The target is a PTS EIIA type-2 domain-containing protein from Erysipelotrichales.

Target sequence: MTFFSSSLFLANEDTPNRDDVLPLLCKSMEELEYVNEGFLTSVMIRETAASTAFGNIAIPHSMEMEALKTCIGVAISQKGIRWDNHIVHVVLLVALNKIDKQIFHDLYEALVDLFSKEDVMERMKECTTFAQFEHMICTSISYQEEETA

Starting antibody Fv, numbered sequentially along each chain: VH: DVQLQESGPSLVKPSQTLSLTCSVTGDSISKGLWSWIRKFPGNRLEYMGYVEGNGLKAYNPSLKSRISITRDTSKNQYYLDLNSVTTEDTATYYCANLQRDYWGQGTLVTVSA VL: DIVLTQSPATLSVTPGNSVSLSCRASQSVDTRLHWYQQKSHESPRLLIKAVSERMSGIPSRFSGSGSGTDFTLSINSVETEDFGMYFCQQTDSILPTFGGGTKLEIK

The two are predicted to dock like this:
Amino acid sequence: MTFFSSSLFLANEDTPNRDDVLPLLCKSMEELEYVNEGFLTSVMIRETAASTAFGNIAIPHSMEMEALKTCIGVAISQKGIRWDNHIVHVVLLVALNKIDKQIFHDLYEALVDLFSKEDVMERMKECTTFAQFEHMICTSISYQEEETA
Amino acid sequence: DVQLQESGPSLVKPSQTLSLTCSVTGDSISKGLWSWIRKFPGNRLEYMGYVEGNGLKAYNPSLKSRISITRDTSKNQYYLDLNSVTTEDTATYYCANLQRDYWGQGTLVTVSA
Amino acid sequence: DIVLTQSPATLSVTPGNSVSLSCRASQSVDTRLHWYQQKSHESPRLLIKAVSERMSGIPSRFSGSGSGTDFTLSINSVETEDFGMYFCQQTDSILPTFGGGTKLEIK
């Protein structure tokens, strides 16, 4: 899974709100040179068009493929993260480069399907390490698209 | 100045696929959230779905088995395909970018034997 | 899926009178509730976003209020140009949805 990394993973940090967690994940992406400055603004603009919160998860992203390198930032919180009127326990911040469009599209569909299952959501919010998260993703997704051309 | 223009057939037979094109001028579809919305006889609006400039999509669950929204950024167009139509799909179809309040003029599609 | 219920379905009014249009959400949508107007033979247009933010060029006789699940569009001193359809719309979910609409017509 080349889009996730321990450098872009937060578990049970003091991030009670969307406005706390997104700047942290975006800053990490900027420091890794995966996105440019302004990515957070693009993500916040996208959020105004339609909430990206679904059940206990939010999948914030920008409307463009402006990433220098495709990556997914992860935040997990047992206490929850206030997403306007929603409380979410998993945040997947997506930064997409056009070179990965098709592979990411297939992964995105798999993630949406996976996180629509309540039993998966209950186990996921208990994750405290990147290794636990990565294991749950790999064992829960029949994901052939990582190997496609 | 931004313009959205729907094009496609005005009459479709039941069980066929309804295919519409939205042509966008004055702005690029490579950014933004680009929607299809329809208005039924009796004035009810239904949000059908969208495609984003990044290619991500969302569809109305009631249509998910029949709907496809795609785009061609080189032509600055995006498309609606609705499979297996019935007379209940008779409506005026709009393309729109709601965040910017851009709307096409709408195109009436009648589904009739 | 978030259902928006608008009432009344039809509202007949004499120009100069004031009216209120109701939109009720099946679950809280916070302040992600918007109002559209559609006059005969026109495309819809956004009147008010985020409950109460009037769009540029919208007369001050239009105002919005509410929060959570109950929202109101008020039109003070209805003018003949105001007749048409009014829809609420929510953006609190991945898929936005519209209310069933209220038709404002001359009495």

Every structure here is computed, and every statement about binding is a prediction drawn from a modeled interface, not a measurement.

Carrying VL Arg32Lys and VL Pro96Leu, the first variant is predicted to bind far more weakly than the starting design. In CDR-L1, VL Arg32 forms salt bridges with target Glu47 and Asp84 and hydrogen-bonds to the Glu47 backbone. Lysine keeps the Asp84 bridge but loses Glu47, perhaps because its single amino group cannot span what arginine can. VL Leu96 touches target Ala50 as proline does, though it may share the blame.

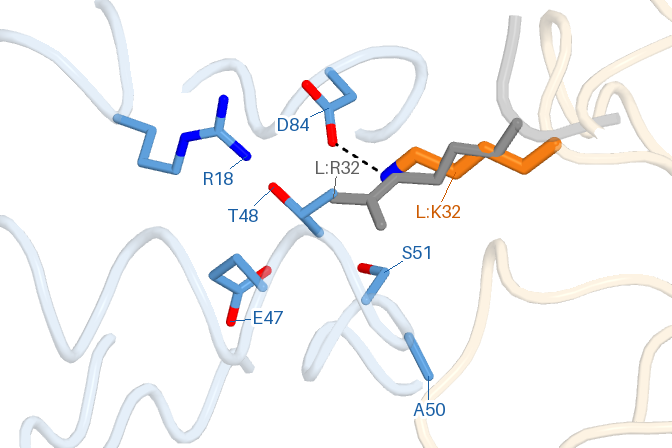
VL Arg32Lys near target Glu47, Ser51 and Asp84, with the old side chain in gray, the new one in orange and target residues in blue. These views use one predicted model apiece and draw its polar contacts as dashes; only those that persist from model to model count as bonds in the text.

Pairing VH Glu52Val with VL Ile94Leu gives a large predicted loss of affinity, and the variant cannot be reliably placed on the target. In CDR-H2, VH Glu52 makes a salt bridge with target Arg46 and a hydrogen bond to His61, neither possible for valine. That seems a likelier cause than the conservative change at VL 94, beside target Phe54, but the two are not separated.

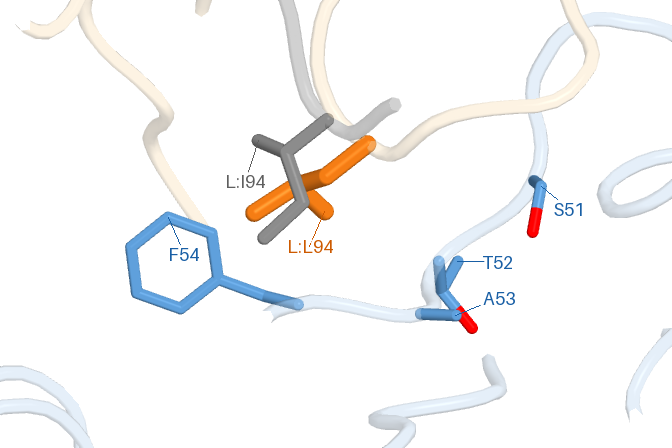
VL Ile94Leu beside target Ser51, Thr52, Ala53 and Phe54.

Modeled next are VH Ala58Gln and VL Asp92Asn, which together appear to enhance binding. In CDR-L3, asparagine keeps aspartate's hydrogen bonding to target His86 and adds Asn85. Removing a negative charge near target Asp84 may also help. VH Gln58 grazes target Tyr108 and Val112, where alanine has no lasting contact. Both substitutions enter the running best.

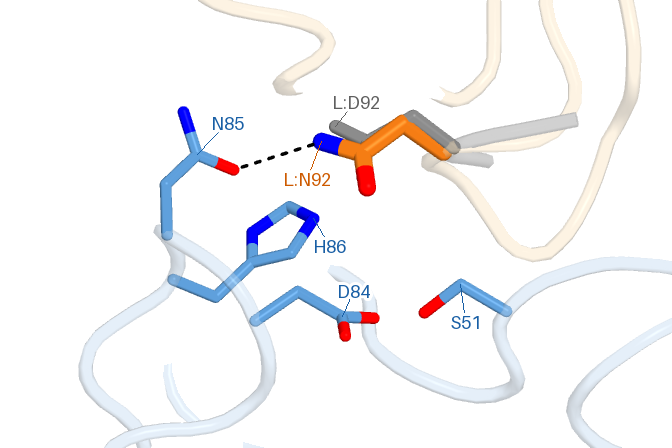
VL Asp92Asn with target Asp84, Asn85 and His86.

Bearing VH Tyr50Ile and VL Arg32His, the binder is expected to bind much less strongly. Isoleucine gives up tyrosine's hydrogen bond to target Arg46 and finds no steady partner. Histidine, shorter than arginine and mostly neutral, hydrogen-bonds to target Asp84 but loses the salt bridges to it and to Glu47. Either change could be responsible.

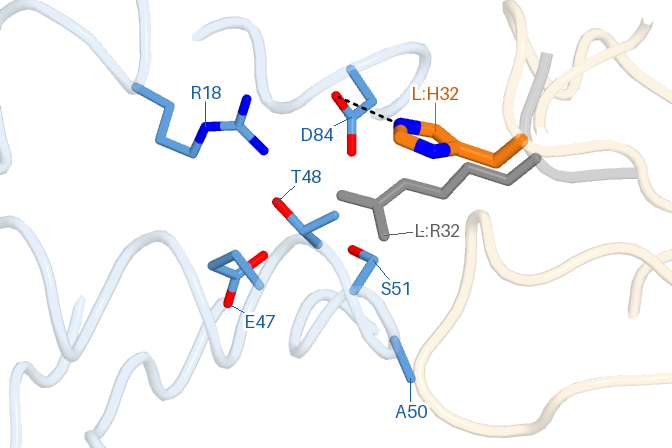
VL Arg32His among target Arg18, Glu47, Ser51 and Asp84.

With VH Tyr50Gln alone, predicted binding is about the same as for the running best. Glutamine only brushes target Arg46, so tyrosine's hydrogen bond seems dispensable. This shifts suspicion for the previous result toward VL Arg32His, without clearing isoleucine. The running best keeps tyrosine.

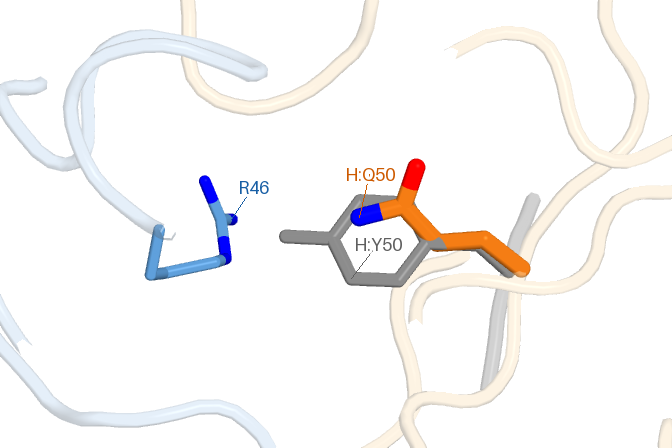
VH Tyr50Gln next to target Arg46.

The combination of VH Leu33Met and VL Ile94Lys yields a predicted gain in affinity. In CDR-H1, leucine hardly reaches the target, whereas the longer, flexible methionine settles against target Arg46, Ala49 and Met63. VL Lys94 still lies against target Phe54 but loses backbone hydrogen bonds to Ser51 and Ala53. Closer packing by methionine is a plausible explanation, though untested on its own. Both substitutions are carried forward.

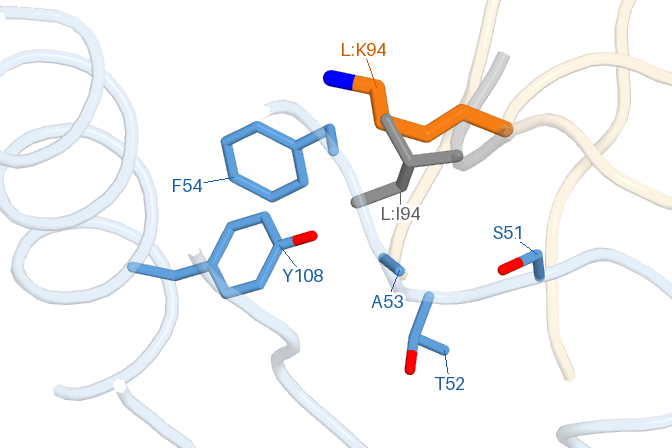
VL Ile94Lys near target Ser51, Ala53 and Phe54.

Here the model includes VL Ser93Ile and VL Lys94Thr, and they appear to impair binding. The backbone hydrogen bond to target Ser51 moves from VL 93 to VL 94, where threonine also keeps the Phe54 contact. Across the interface, VH Met33 loses target Ala49 and Met63. Neighboring β-branched residues may reshape CDR-L3 and shift the fit, so the running best stands.

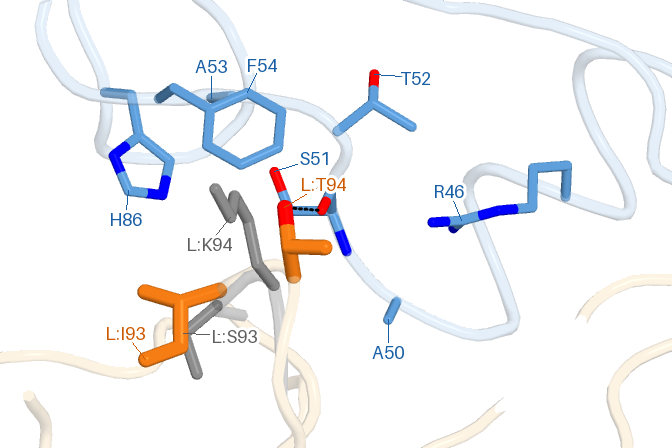
VL Ser93Ile and VL Lys94Thr along target Ala50 to Phe54 and near His86.

Bearing VH Leu56Ser, the binder has a far lower predicted affinity. From CDR-H2, leucine nestles among the rings of target His61, His105 and Tyr108. Small, polar serine holds none of them, and the backbone hydrogen bond from VH Asn54 to target His105 also disappears. As a lone substitution, this suggests that the aromatic patch needs a sizeable nonpolar partner.

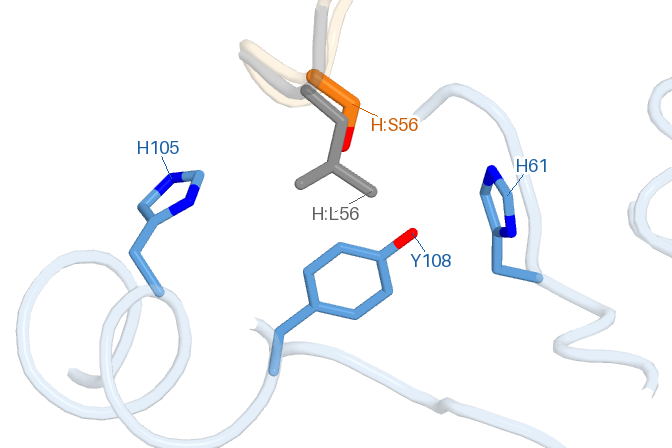
VH Leu56Ser facing target His61, His105 and Tyr108.

Carrying VH Asn54Ile and VH Gly55Leu, the variant is probably a much weaker binder than the running best. Isoleucine gains contact with target His61, Glu64 and Leu96, and leucine with Lys101, but asparagine's hydrogen bonds to target Ser62, Met63 and His105 vanish. Asparagine and glycine also suit tight turns, which these bulky replacements may strain. Added contact does not necessarily make a better interface.

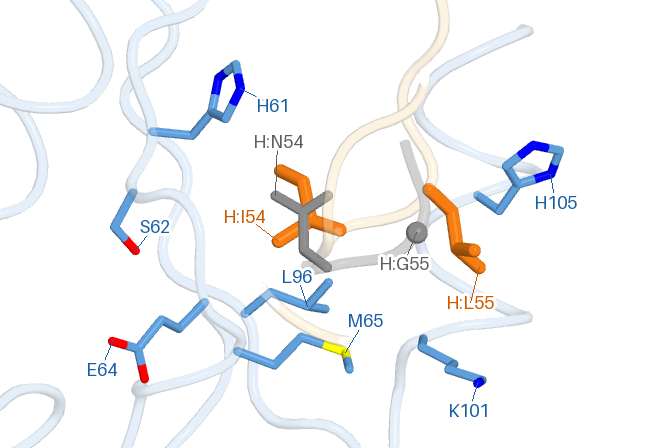
VH Asn54Ile and VH Gly55Leu near target His61, Ser62, Glu64, Leu96, Lys101 and His105.

For VH Glu52Trp with VH Leu56Ser, the prediction is a steep loss of affinity, with no dependable bound structure. The serine is already costly alone, although that variant can still be placed on the target. Tryptophan probably adds to the damage by putting a large, uncharged ring where glutamate pairs with target Arg46 and His61.

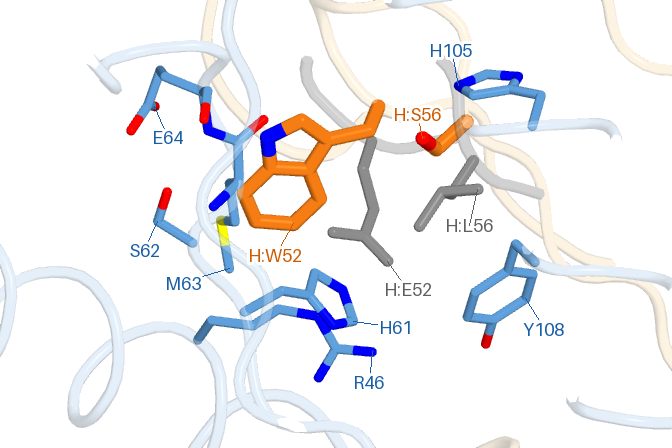
VH Glu52Trp and VH Leu56Ser, overlaid on the running best's pose, with target Arg46, His61, His105 and Tyr108.

The next model carries VH Tyr50Phe, which appears to strengthen binding. Without the hydroxyl, the hydrogen bond to target Arg46 is gone, and the ring only skims Arg46 and Ala50. Glutamine loses that bond too, with no gain, so keeping the ring may matter. New contacts appear elsewhere, including VL Gln27 with target Asn85 and VL Arg32 with Thr48, but the local contacts do not explain the improvement. Phenylalanine joins the running best.

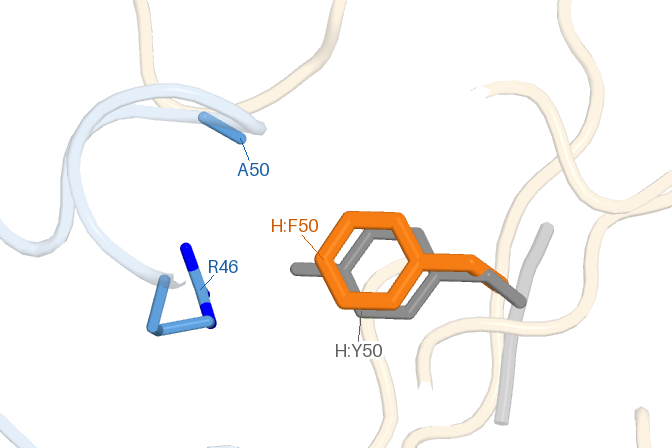
VH Tyr50Phe beside target Arg46 and Ala50.

With VH Leu56Asp, the binder is expected to hold the target far less strongly. Aspartate resembles leucine in shape, yet it keeps only a glancing contact with target His61 and loses His105 and Tyr108. A carboxylate is costly to strip of water, which probably makes it a poor match for these rings.

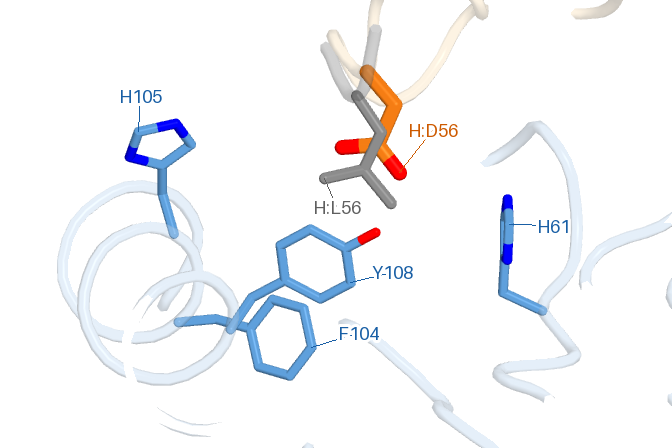
VH Leu56Asp with target His61, Phe104, His105 and Tyr108.

Carrying VH Glu52Ile and VL Thr91Val, the variant is predicted to be far weaker, and its position on the target is uncertain. Both substitutions remove polar groups: glutamate's link to target Arg46 and His61, and threonine's hydroxyl, which hydrogen-bonds to the target Thr48 backbone. Every replacement of VH Glu52 has left the complex unresolved, which points to that residue, although each comes with a second substitution.

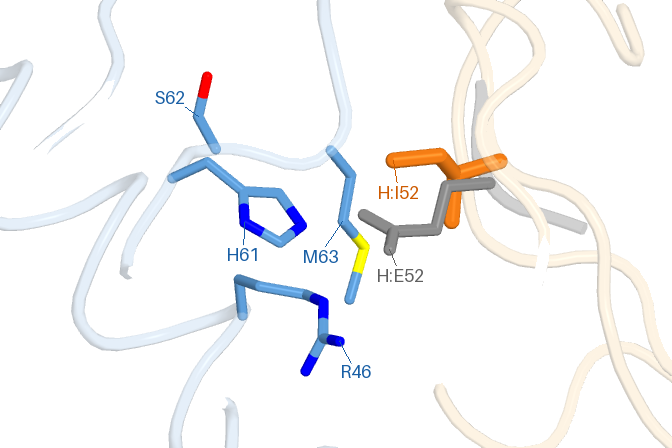
VH Glu52Ile, superimposed on the running best's pose, near target Arg46, His61, Ser62 and Met63.

VL Ser93Asp leaves predicted affinity about level. Serine and aspartate make the same backbone-to-backbone hydrogen bond with target Ser51. A main-chain contact can survive a new side chain as long as the loop keeps its shape, which probably explains the tolerance. Serine stays.

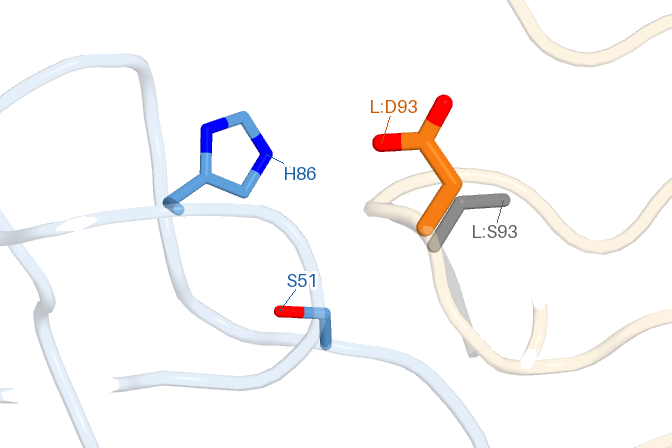
VL Ser93Asp near target Ser51 and His86.

When VH Lys31Arg is modeled, binding appears essentially unaffected. Both long, basic side chains rest against target Glu64 in the same way. A new hydrogen bond from the VH Gly32 backbone to Glu64 brings no clear benefit, and lysine is retained.

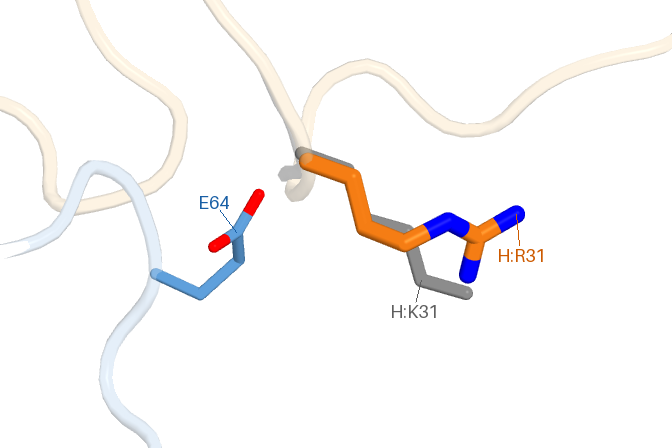
VH Lys31Arg alongside target Glu64.

Bearing VH Leu56Tyr and VL Pro96Leu, the binder is predicted to bind far less tightly. Tyrosine keeps target His105 and Tyr108, reaches Phe104 and hydrogen-bonds to Glu109, but it leaves His61, and VH Asn54 again loses its bond to target His105. VL Leu96 still meets target Ala50. The tyrosine may be too large, or CDR-L3 may need its rigid proline, since both variants with VL Pro96Leu fare badly.

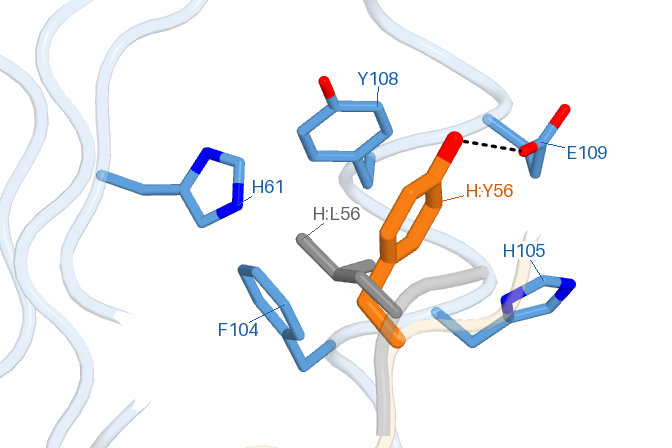
VH Leu56Tyr among target His61, Phe104, His105, Tyr108 and Glu109.

With VH Leu56Ala, the variant is probably much weaker than the running best. Alanine is nonpolar but too short to stay in touch with target His61, His105 or Tyr108, and the bond from VH Asn54 to His105 is lost once more. Read alongside serine and aspartate, this suggests that the position needs reach as well as hydrophobicity.

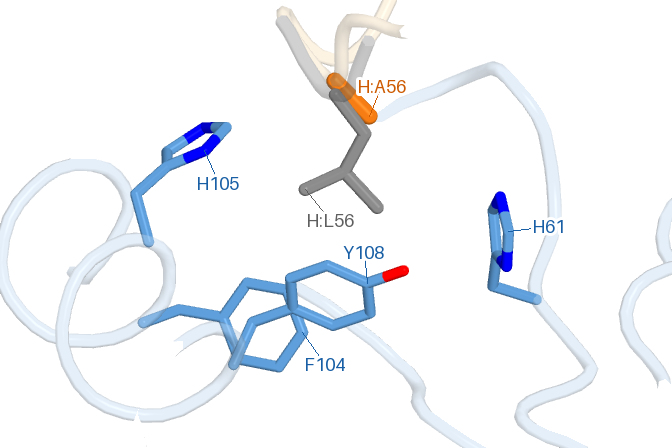
VH Leu56Ala opposite target His61, Phe104, His105 and Tyr108.

The best design overall is the one reached with VH Tyr50Phe, and it also carries VH Leu33Met, VH Ala58Gln, VL Asp92Asn and VL Ile94Lys. It is predicted to bind far better than the starting design, through a confidently modeled interface.

Final sequence: VH: DVQLQESGPSLVKPSQTLSLTCSVTGDSISKGMWSWIRKFPGNRLEYMGFVEGNGLKQYNPSLKSRISITRDTSKNQYYLDLNSVTTEDTATYYCANLQRDYWGQGTLVTVSA VL: DIVLTQSPATLSVTPGNSVSLSCRASQSVDTRLHWYQQKSHESPRLLIKAVSERMSGIPSRFSGSGSGTDFTLSINSVETEDFGMYFCQQTNSKLPTFGGGTKLEIK

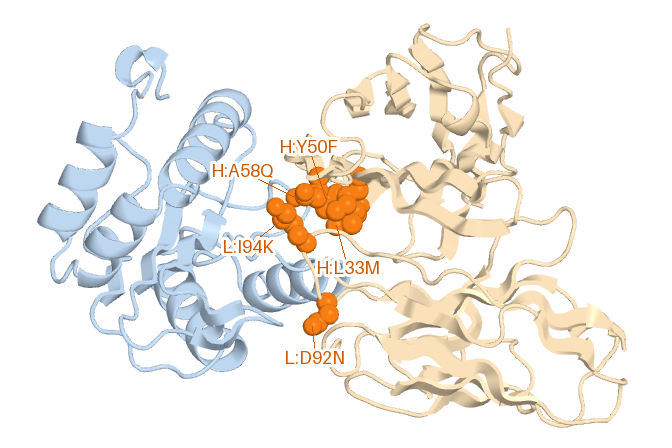
The final complex, with the target in pale blue, the binder in pale orange and the side chains that differ from the start as orange spheres.

Against this target, the predictions most clearly favor a medium-sized, nonpolar leucine at VH 56, filling the space among target His61, His105 and Tyr108. Small or acidic residues there are best avoided. Phenylalanine is preferred to tyrosine or glutamine at VH 50, beside target Arg46.

On the evidence of paired substitutions, the predictions also favor keeping glutamate at VH 52 for target Arg46 and His61, arginine at VL 32 for target Glu47 and Asp84, and the VH Asn54 and Gly55 turn against the backbone of target Ser62 and Met63. Bulky or hydrophobic replacements in this part of CDR-H2 accompany large predicted losses, as do lysine and histidine at VL 32.

Methionine at VH 33, reaching target Arg46, Ala49 and Met63, and neutral asparagine at VL 92, near target Asp84, belong to favorable pairs, with VL Lys94 and VH Gln58 respectively. VH 31 accepts either lysine or arginine, and VL 93 serine or aspartate. Elsewhere in CDR-L3, the predictions favor keeping VL Thr91 and Pro96 and avoiding adjacent β-branched residues at VL 93 and 94, so that the loop can lie along target Thr48 to Phe54.